# Editing an antibody against a MIP18 family-like protein

The target is a bacterial MIP18 family-like domain-containing protein.

Target sequence: MTLKERIEDALRGVIDPGTKLDIMRMKLVRDILIDQDGGVNLTFRPASPVCPMAFKLCYDIKTAVQQVEGVKGVEVKVAGYDRADELMEVLKQAGNQ

Starting antibody Fv, numbered sequentially along each chain: VH: QVQLVQSGAEVKKPGSSVKVSCKASGGSSSVQLWSWVRQAPGQGLEWMGWIISKYGIENYAQKFQGRVIITADESSNTAYMELNSLKSEDTAVYYCAKSAYQKTPDGKTRTLVLAAIWGQGTMVTVSS VL: DIVLTQTPLSLPVSLGDQASISCRSSQSLVNSDGNNNLHWYLQKPGQSPKLLIYKASNRFSGVPDRFSGSGSGTDFTLKISRVEAEDLGVYFCSQNNLLRPITFGAGTKLELK

Backbone model:
């Protein structure tokens, strides 16, 4: 399996507790890009601009991808969410410091 | 500067639950993460989990998944750890620990240390 | 989970001795920013653990300069240049990162001989 396919499999393990569906089936993750060094970029788009679970789901997504063998780092862009800038800042502080 | 004060010692029967509190003196203008760590008599340190309650972000050690519930009340600056279905091997001192930012040597950036400040510990004894 | 192995498990010293404690990680603790997510704690008898060194080599506030940390990747060392009575207790290394379970070494007991 490719690294991208393993990342997608890991993301299918992330379950939205409200819907009981995995976040890939809900199409919450887009634009998965992997660089030459194992750096991963992806976009998280919650189901609603005011999703109450967005912080938790985004953290779970970042954690699930980070644990995949060959992944050196994960950058998450947040789109379609009223608190996107705040969420991205929290994840940046958690991952880098 | 910040001090963590935990609730008092408890004696519990097997099969019951315990809820330990941890109150911080002073506030923070940044992300606050609360960790819980236990230490059985004569043993090392064992991480149980942490929470950032402001954002609903949490992580539990696999050993305790399903038995431990960590919560926090930001208005009272207090965190809680509830451990269910107690067994004699759960006899331990339970510590809360709180994150703190530290400056890097160049003074321009901050780094987060997850278990920077520790409470005094709460002895929980589980006996039949 | 990342396993941290400390050596020695017991370190008898006389006051004024230099002491050195090793911590080895089952995986590299350096992240993409070059930071090493390894920390050192001291637990004095009857007390809770207290942070000494964060990110491998930085002394926490109030920690005397006789304590120093070094190392990178998988191999880390805590040194005490001149042991004082208040330094006695159990030293733990720990890796803690928001993206991984937190783990601790088994501890090194620094004790008088």
């Amino acid at each position: 399996m490719t690294l991208k396919e393993r990342i997608e499999d890991a993301l299918r393990g992330v379950i939205d507790p409200g819907t009981k569906l995995d976040i890939m089936r809900m199409k919450l993750v887009r634009d998965i890009l992997i660089d030459q060094d194992g750096g991963v970029n992806l976009t998280f788009r919650p189901a609603s601009p005011v999703c109450p679970m967005a912080f938790k789901l985004c953290y779970d997504i970042k954690t699930a991808v980070q644990q995949v063998e060959g992944v050196k780092g994960v950058e998450v862009k947040v789109a379609g969410y009223d608190r996107a800038d705040e969420l991205m800042e929290v994840l940046k502080q958690a991952g880098n410091q | 500067q910040v001090q963590l004060v935990q609730s008092g010692a408890e004696v519990k029967k097997p099969g019951s639950s315990v809820k330990v509190s941890c109150k911080a003196s002073g506030g923070s203008s940044s992300v606050q993460l609360w960790s819980w760590v236990r230490q059985a008599p004569g043993q090392g340190l064992e991480w149980m989990g942490w929470i950032i309650s402001k954002y609903g972000i949490e992580n539990y050690a696999q050993k305790f998944q399903g038995r431990v519930i960590i919560t926090a009340d930001e208005s009272s600056n207090t965190a809680y750890m509830e451990l269910n279905s107690l067994k004699s091997e759960d006899t331990a001192v339970y510590y809360c620990a709180k994150s703190a930012y530290q400056k890097t040597p160049d003074g321009k950036t901050r780094t987060l240390v997850l278990a920077a400040i520790w409470g005094q510990g709460t002895m929980v004894t589980v006996s039949s | 989970d990342i396993v941290l192995t400390q050596t020695p498990l017991s370190l008898p010293v006389s006051l004024g001795d230099q002491a050195s404690i090793s911590c080895r990680s089952s995986q590299s603790l350096v992240n993409s920013d070059g930071n090493n997510n390894l920390h050192w704690y001291l637990q004095k008898p009857g007390q809770s653990p207290k942070l000494l060194i964060y990110k491998a080599s930085n002394r926490f506030s109030g920690v005397p300069d006789r304590f120093s940390g070094s190392g990178s990747g998988t191999d880390f060392t805590l040194k005490i240049s001149r042991v004082e009575a208040e330094d006695l207790g159990v030293y733990f290394c720990s890796q803690n990162n928001l993206l991984r379970p937190i783990t601790f070494g088994a501890g090194t007991k620094l004790e008088l001989k």

Every structure and outcome here is a model's prediction, not a laboratory measurement.

## The VH loops and the tip of CDR-L3

What does VH I57L + VH L114T do? VH I57 rests on target F55 and Y59, while VH L114 has no steady contact. The result is a large predicted gain, and this design becomes the reference. The leucine keeps both aromatic partners, the threonine meets target Q97, and VL gains backbone hydrogen bonds with target A94 and N96. The whole Fv may sit better, though neither edit can be credited alone.

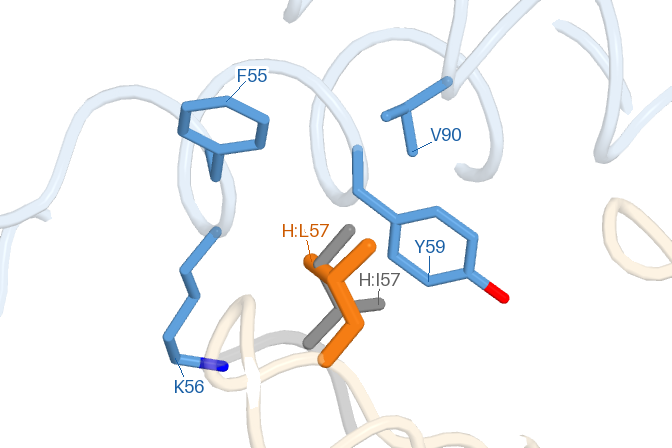
VH I57L near target F55, K56, Y59 and V90, with the old side chain gray, the new one orange and target residues blue. In every panel, a dashed line is a polar contact in that particular model; the text counts only contacts that most of the models share.

How does VH Y55E + VH L112K fare? VH Y55 lies against target F55 and V90 and hydrogen-bonds to E86; VH L112 grazes target Q97. This design is far less likely to bind, by the model, which finds no reliable pose. Glutamate plausibly suits neither the hydrophobic patch nor the acidic E86.

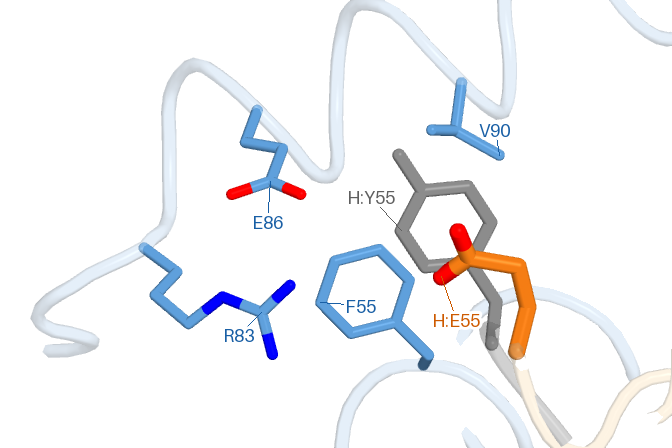
VH Y55E with target F55, R83, E86 and V90.

What about VH Y55W + VL L99F? Besides that tyrosine, this replaces a leucine nestled among target Y59, K62, T63, A94 and G95. The predicted loss is large, again without a dependable pose. Either bulkier side chain could be responsible.

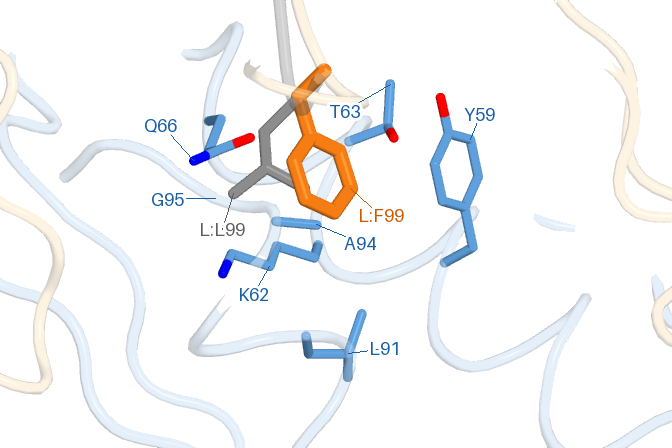
VL L99F among target Y59, K62, T63, L91, A94 and G95.

## Around the target's C-terminal tail

What happens with VL N31R + VL D33S? Both original residues touch target N96, and VL N31 hydrogen-bonds to its backbone. The pair is predicted to weaken binding. The arginine bonds to target G95's backbone instead, the serine scarcely reaches N96, and VL S32 loses its bonds there. The original short polar residues seem to fit this tail better.

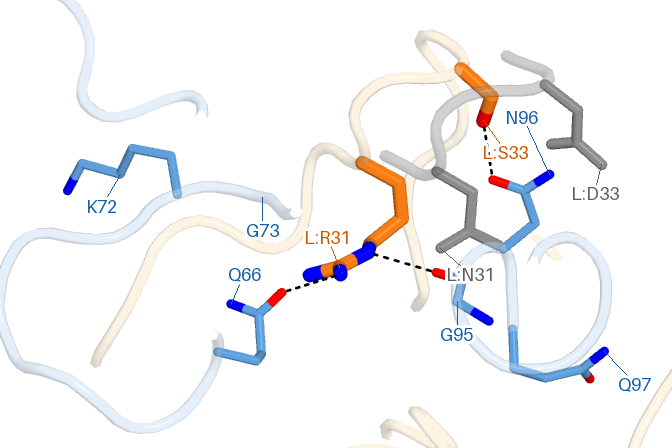
VL N31R + VL D33S near target G95, N96 and Q97.

How does VL S32T + VL N37K compare? VL S32 hydrogen-bonds to target N96, and VL N37 leans on target Q97. The model predicts a loss. The lysine reaches N96 and Q97, but the threonine only brushes target G73 and E75, and VL N31 and D33 no longer pack against N96. The new contacts apparently fail to replace the old.

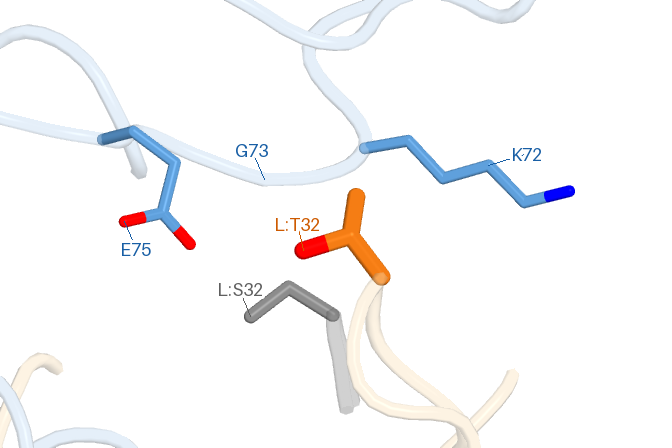
VL S32T near target K72, G73 and E75, with the old binder laid onto the new pose.

What comes of VL L98A + VL R100P? VL L98 contacts target A94 and Q97, and its backbone bonds to Y59 and A94; VL R100 skims target Q66. The edits are predicted to destabilize the complex. The pose moves, leaving alanine faintly touching target N96 and proline without a steady partner. A smaller side chain or a constrained loop could each disturb those backbone bonds.

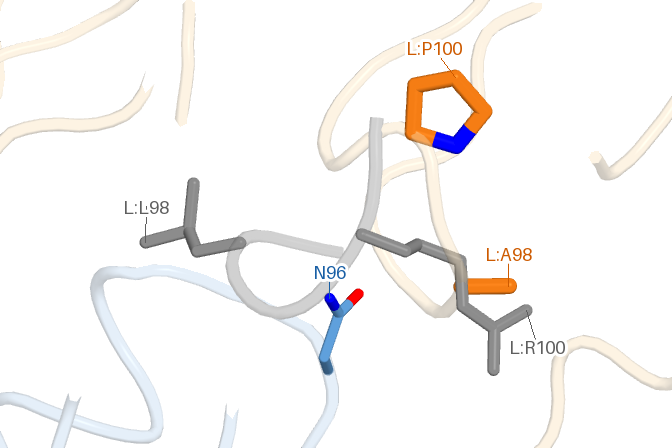
VL L98A + VL R100P with target N96, the old binder laid onto the new pose.

And VL K55E + VL L99T? VL K55 bonds to target N96's backbone and touches Q97, while VL L99 fills its site beside target Y59. A large predicted loss follows. The glutamate has no lasting contact, and the threonine retains only target T63. Glutamate cannot donate lysine's hydrogen bond, and threonine is probably too small and polar for its site.

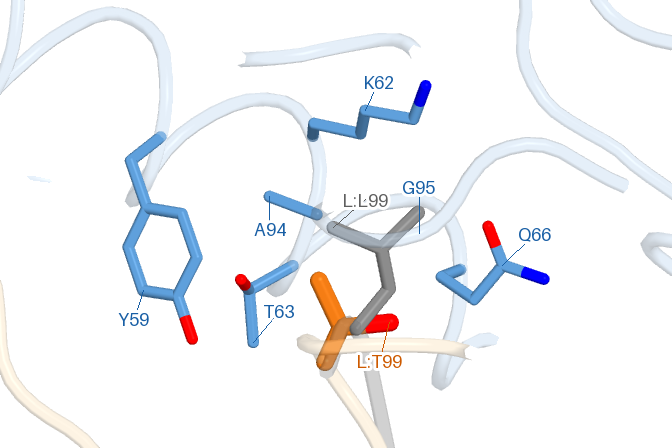
VL L99T among target Y59, K62, T63, A94 and G95.

What is the effect of VH N59Y + VL H39N? VH N59 hydrogen-bonds to target Y59, and VL H39 to the backbone of target Q97. Binding is predicted to weaken sharply. Neither replacement holds a contact, and the pose changes. Both bonds likely depend on side-chain length.

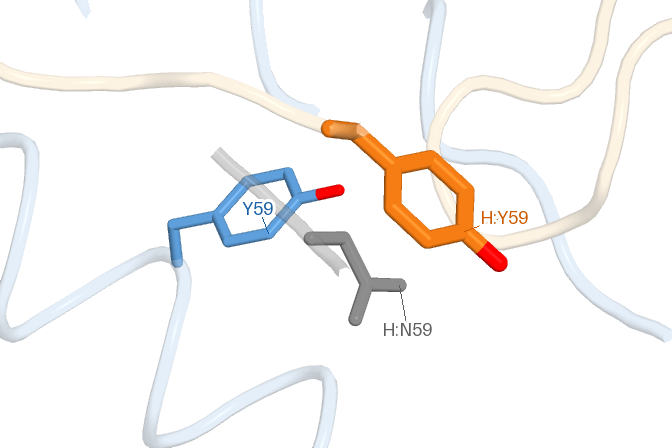
VH N59Y beside target Y59.

Where does VH V113T + VL H39D lead? VH V113 lightly touches target Q97, the residue VL H39 bonds to. By the model, this design is less likely to bind. Neither new residue engages steadily, although VH T111 picks up Q97. Like asparagine, aspartate may be too short to stand in for histidine.

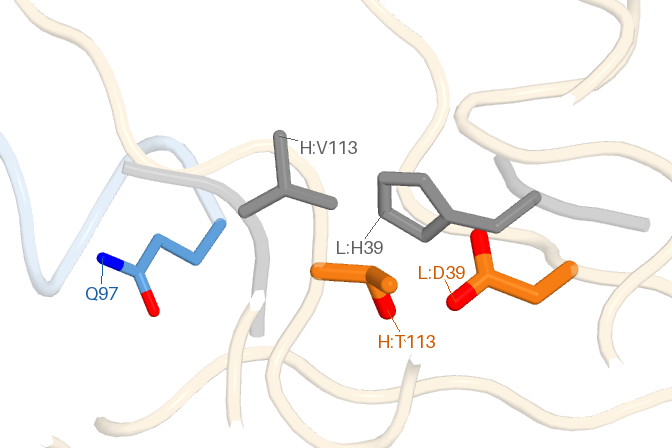
VH V113T + VL H39D near target Q97.

## CDR-H2 and CDR-L3 on the target's helices

What does VH Y55F + VL N96Q bring? The tyrosine's hydroxyl bonds to target E86, while VL N96 only grazes target Q97. The pair is predicted to destabilize the complex greatly. Phenylalanine keeps target F55 but loses E86 and V90, and glutamine brushes target Q93. The pose shifts, bringing VH K54 near the like-charged target R83. The missing hydroxyl may have steadied the reference's arrangement.

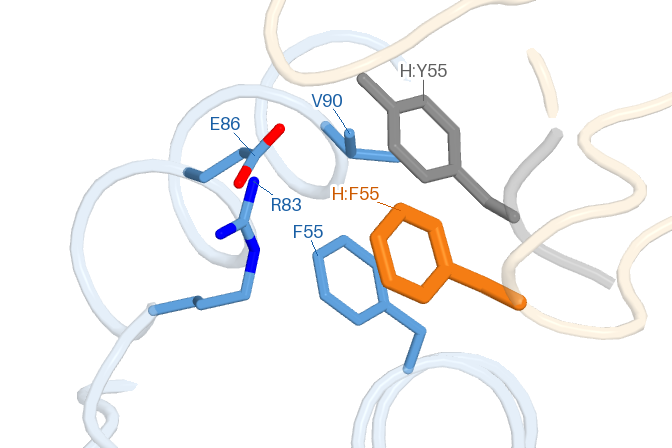
VH Y55F with target F55, R83, E86 and V90.

How about VH Y55F + VH L57I? This drops the same hydroxyl and restores the starting isoleucine where leucine covers target F55 and Y59. It gives a large predicted loss. The isoleucine touches target F55, K56 and Y59, and the phenylalanine meets F55 and R83. The Fv moves again and VH N59 loses its bond to target Y59, perhaps for the same reason.

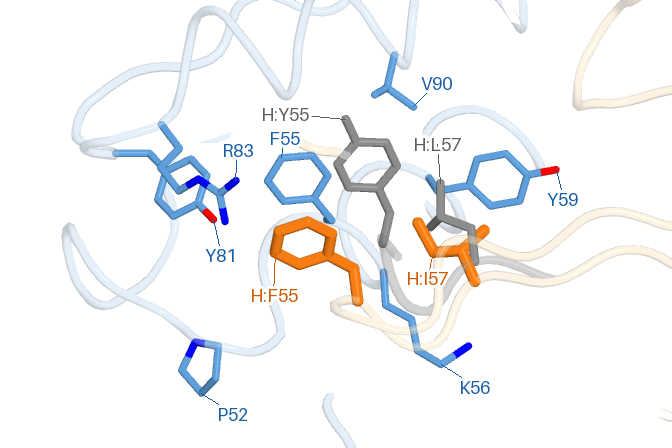
VH Y55F + VH L57I near target F55, K56, Y59 and R83.

What if the pair is VH Y55F + VH L57F? Both original residues lie on target F55. The model rates this design much less likely to bind. In a shifted pose, VH F55 spreads over target F55, Y81, R83, E86 and L87, and VH F57 covers F55, K56 and Y59. VH W50 leaves target Y59, so the added packing seems to cost contacts elsewhere.

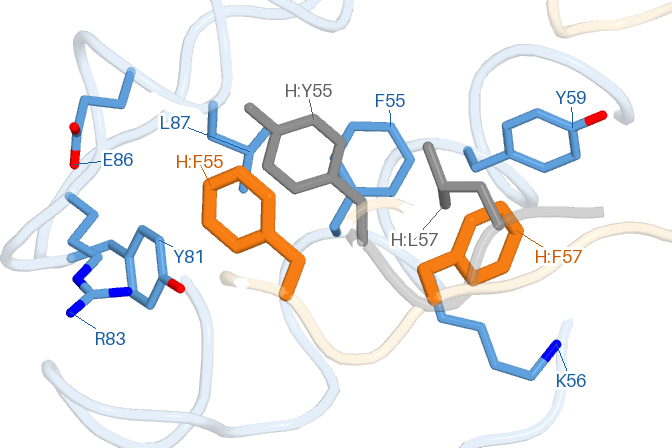
VH Y55F + VH L57F near target F55, K56, Y59, Y81, R83, E86 and L87.

What does VH Y55F + VL L99F yield? These replace the tyrosine bonded to target E86 and the leucine between target Y59 and A94. The predicted loss is again large. The pose slips, with VH F55 touching only target F55 and VL F99 reaching Y59, K62 and A94. Every design carrying VH Y55F has moved and lost, which points to that edit.

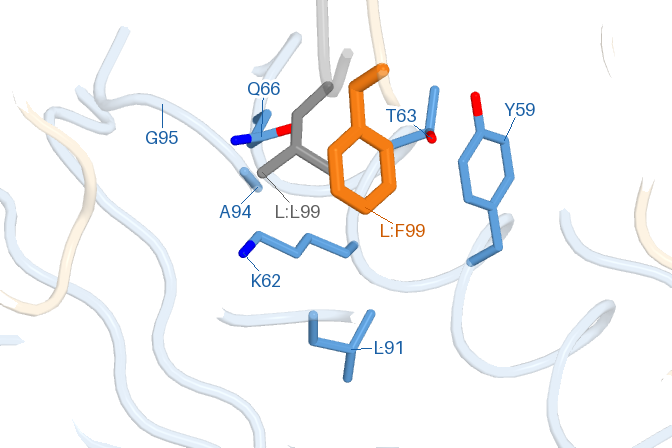
VL L99F beside target Y59, K62, T63 and A94.

How does VL N96M + VL L99F perform? VL N96 hardly contacts target Q97, and VL L99 sits among target Y59, K62, T63, A94 and G95. The edits are predicted to strengthen binding, making this the new reference. Phenylalanine keeps the leucine's partners and adds target L91, methionine still just skims Q97, and VH T114 now hydrogen-bonds to Q97. The ring probably fills the site better, though methionine may contribute. Earlier losses with VL L99F thus likely came from the VH Y55 edits.

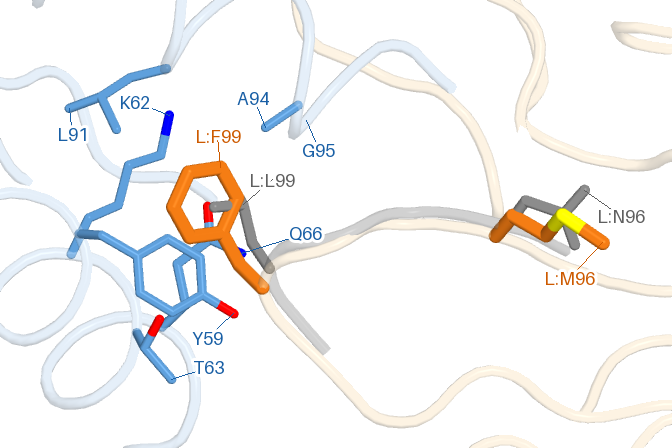
VL N96M + VL L99F, shown with target Y59, K62, T63, L91, A94 and G95.

What follows from VH Y55R + VH G56F? VH Y55 contacts target F55, E86 and V90, bonding to E86, while VH G56 just brushes target K56. This is a predicted gain, and it becomes the reference. The pose shifts: phenylalanine lands on target P52 and M53, and the backbones of VH S29 and V31 bond to target R83 and E86, respectively. Arginine stays on target F55 but nears the like-charged R83, and VH T114 loses its bonds to Q97. The new contacts may offset the lost tyrosine, but arginine is never tested alone.

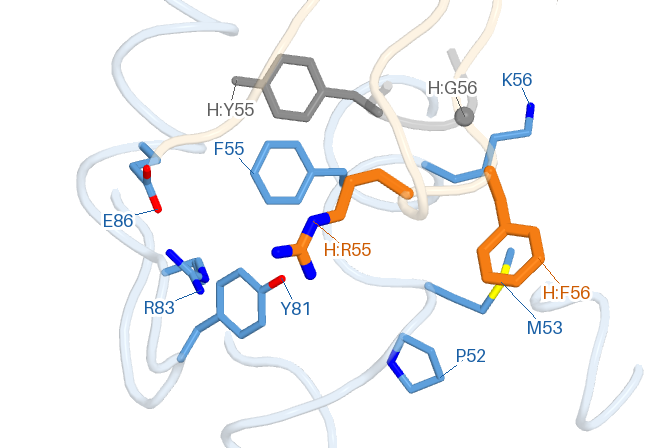
VH Y55R + VH G56F near target P52, M53, F55, K56, R83 and E86.

## What the target wants

The best design is a large predicted gain over the start, with a confidently modelled interface. It carries VH Y55R + G56F + I57L + L114T and VL N96M + L99F.

Final sequence: VH: QVQLVQSGAEVKKPGSSVKVSCKASGGSSSVQLWSWVRQAPGQGLEWMGWIISKRFLENYAQKFQGRVIITADESSNTAYMELNSLKSEDTAVYYCAKSAYQKTPDGKTRTLVTAAIWGQGTMVTVSS VL: DIVLTQTPLSLPVSLGDQASISCRSSQSLVNSDGNNNLHWYLQKPGQSPKLLIYKASNRFSGVPDRFSGSGSGTDFTLKISRVEAEDLGVYFCSQMNLFRPITFGAGTKLELK

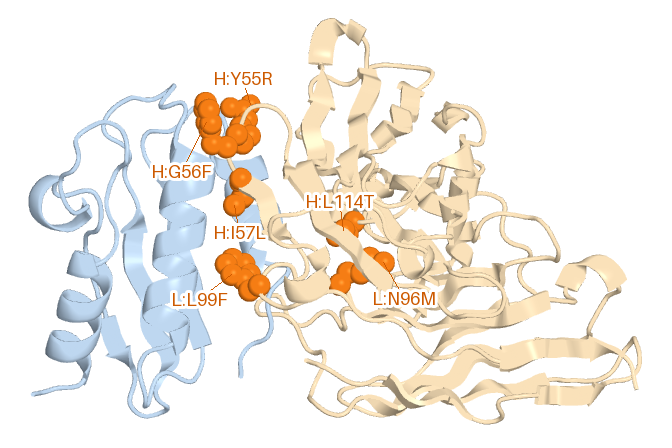
The final complex, with the target pale blue, the binder pale orange and side chains that differ from the start as orange spheres.

The predictions favor hydrophobic cover on the target's helical face: VH F56 on P52 and M53, VH L57 on F55 and Y59, VH W50 on Y59, and a large nonpolar residue at VL 99 among Y59, K62, L91 and A94.

They also favor well-placed polar partners. VH N59 and the VL L98 backbone bond to target Y59, while the backbones of VL S32 and L98 hold target A94 and Q93. In the final pose, VH R110 and VL K55 form salt bridges with target E86 and E89, respectively.

Because edits come in pairs, the cautions are tentative. The predictions disfavor shrinking VL L98, L99 or H39, enlarging VH N59, reversing VL K55's charge, and changing CDR-L1's small polar residues. At VH 55, avoid glutamate, tryptophan and phenylalanine; the model favors tyrosine in the earlier pose, or arginine together with VH F56.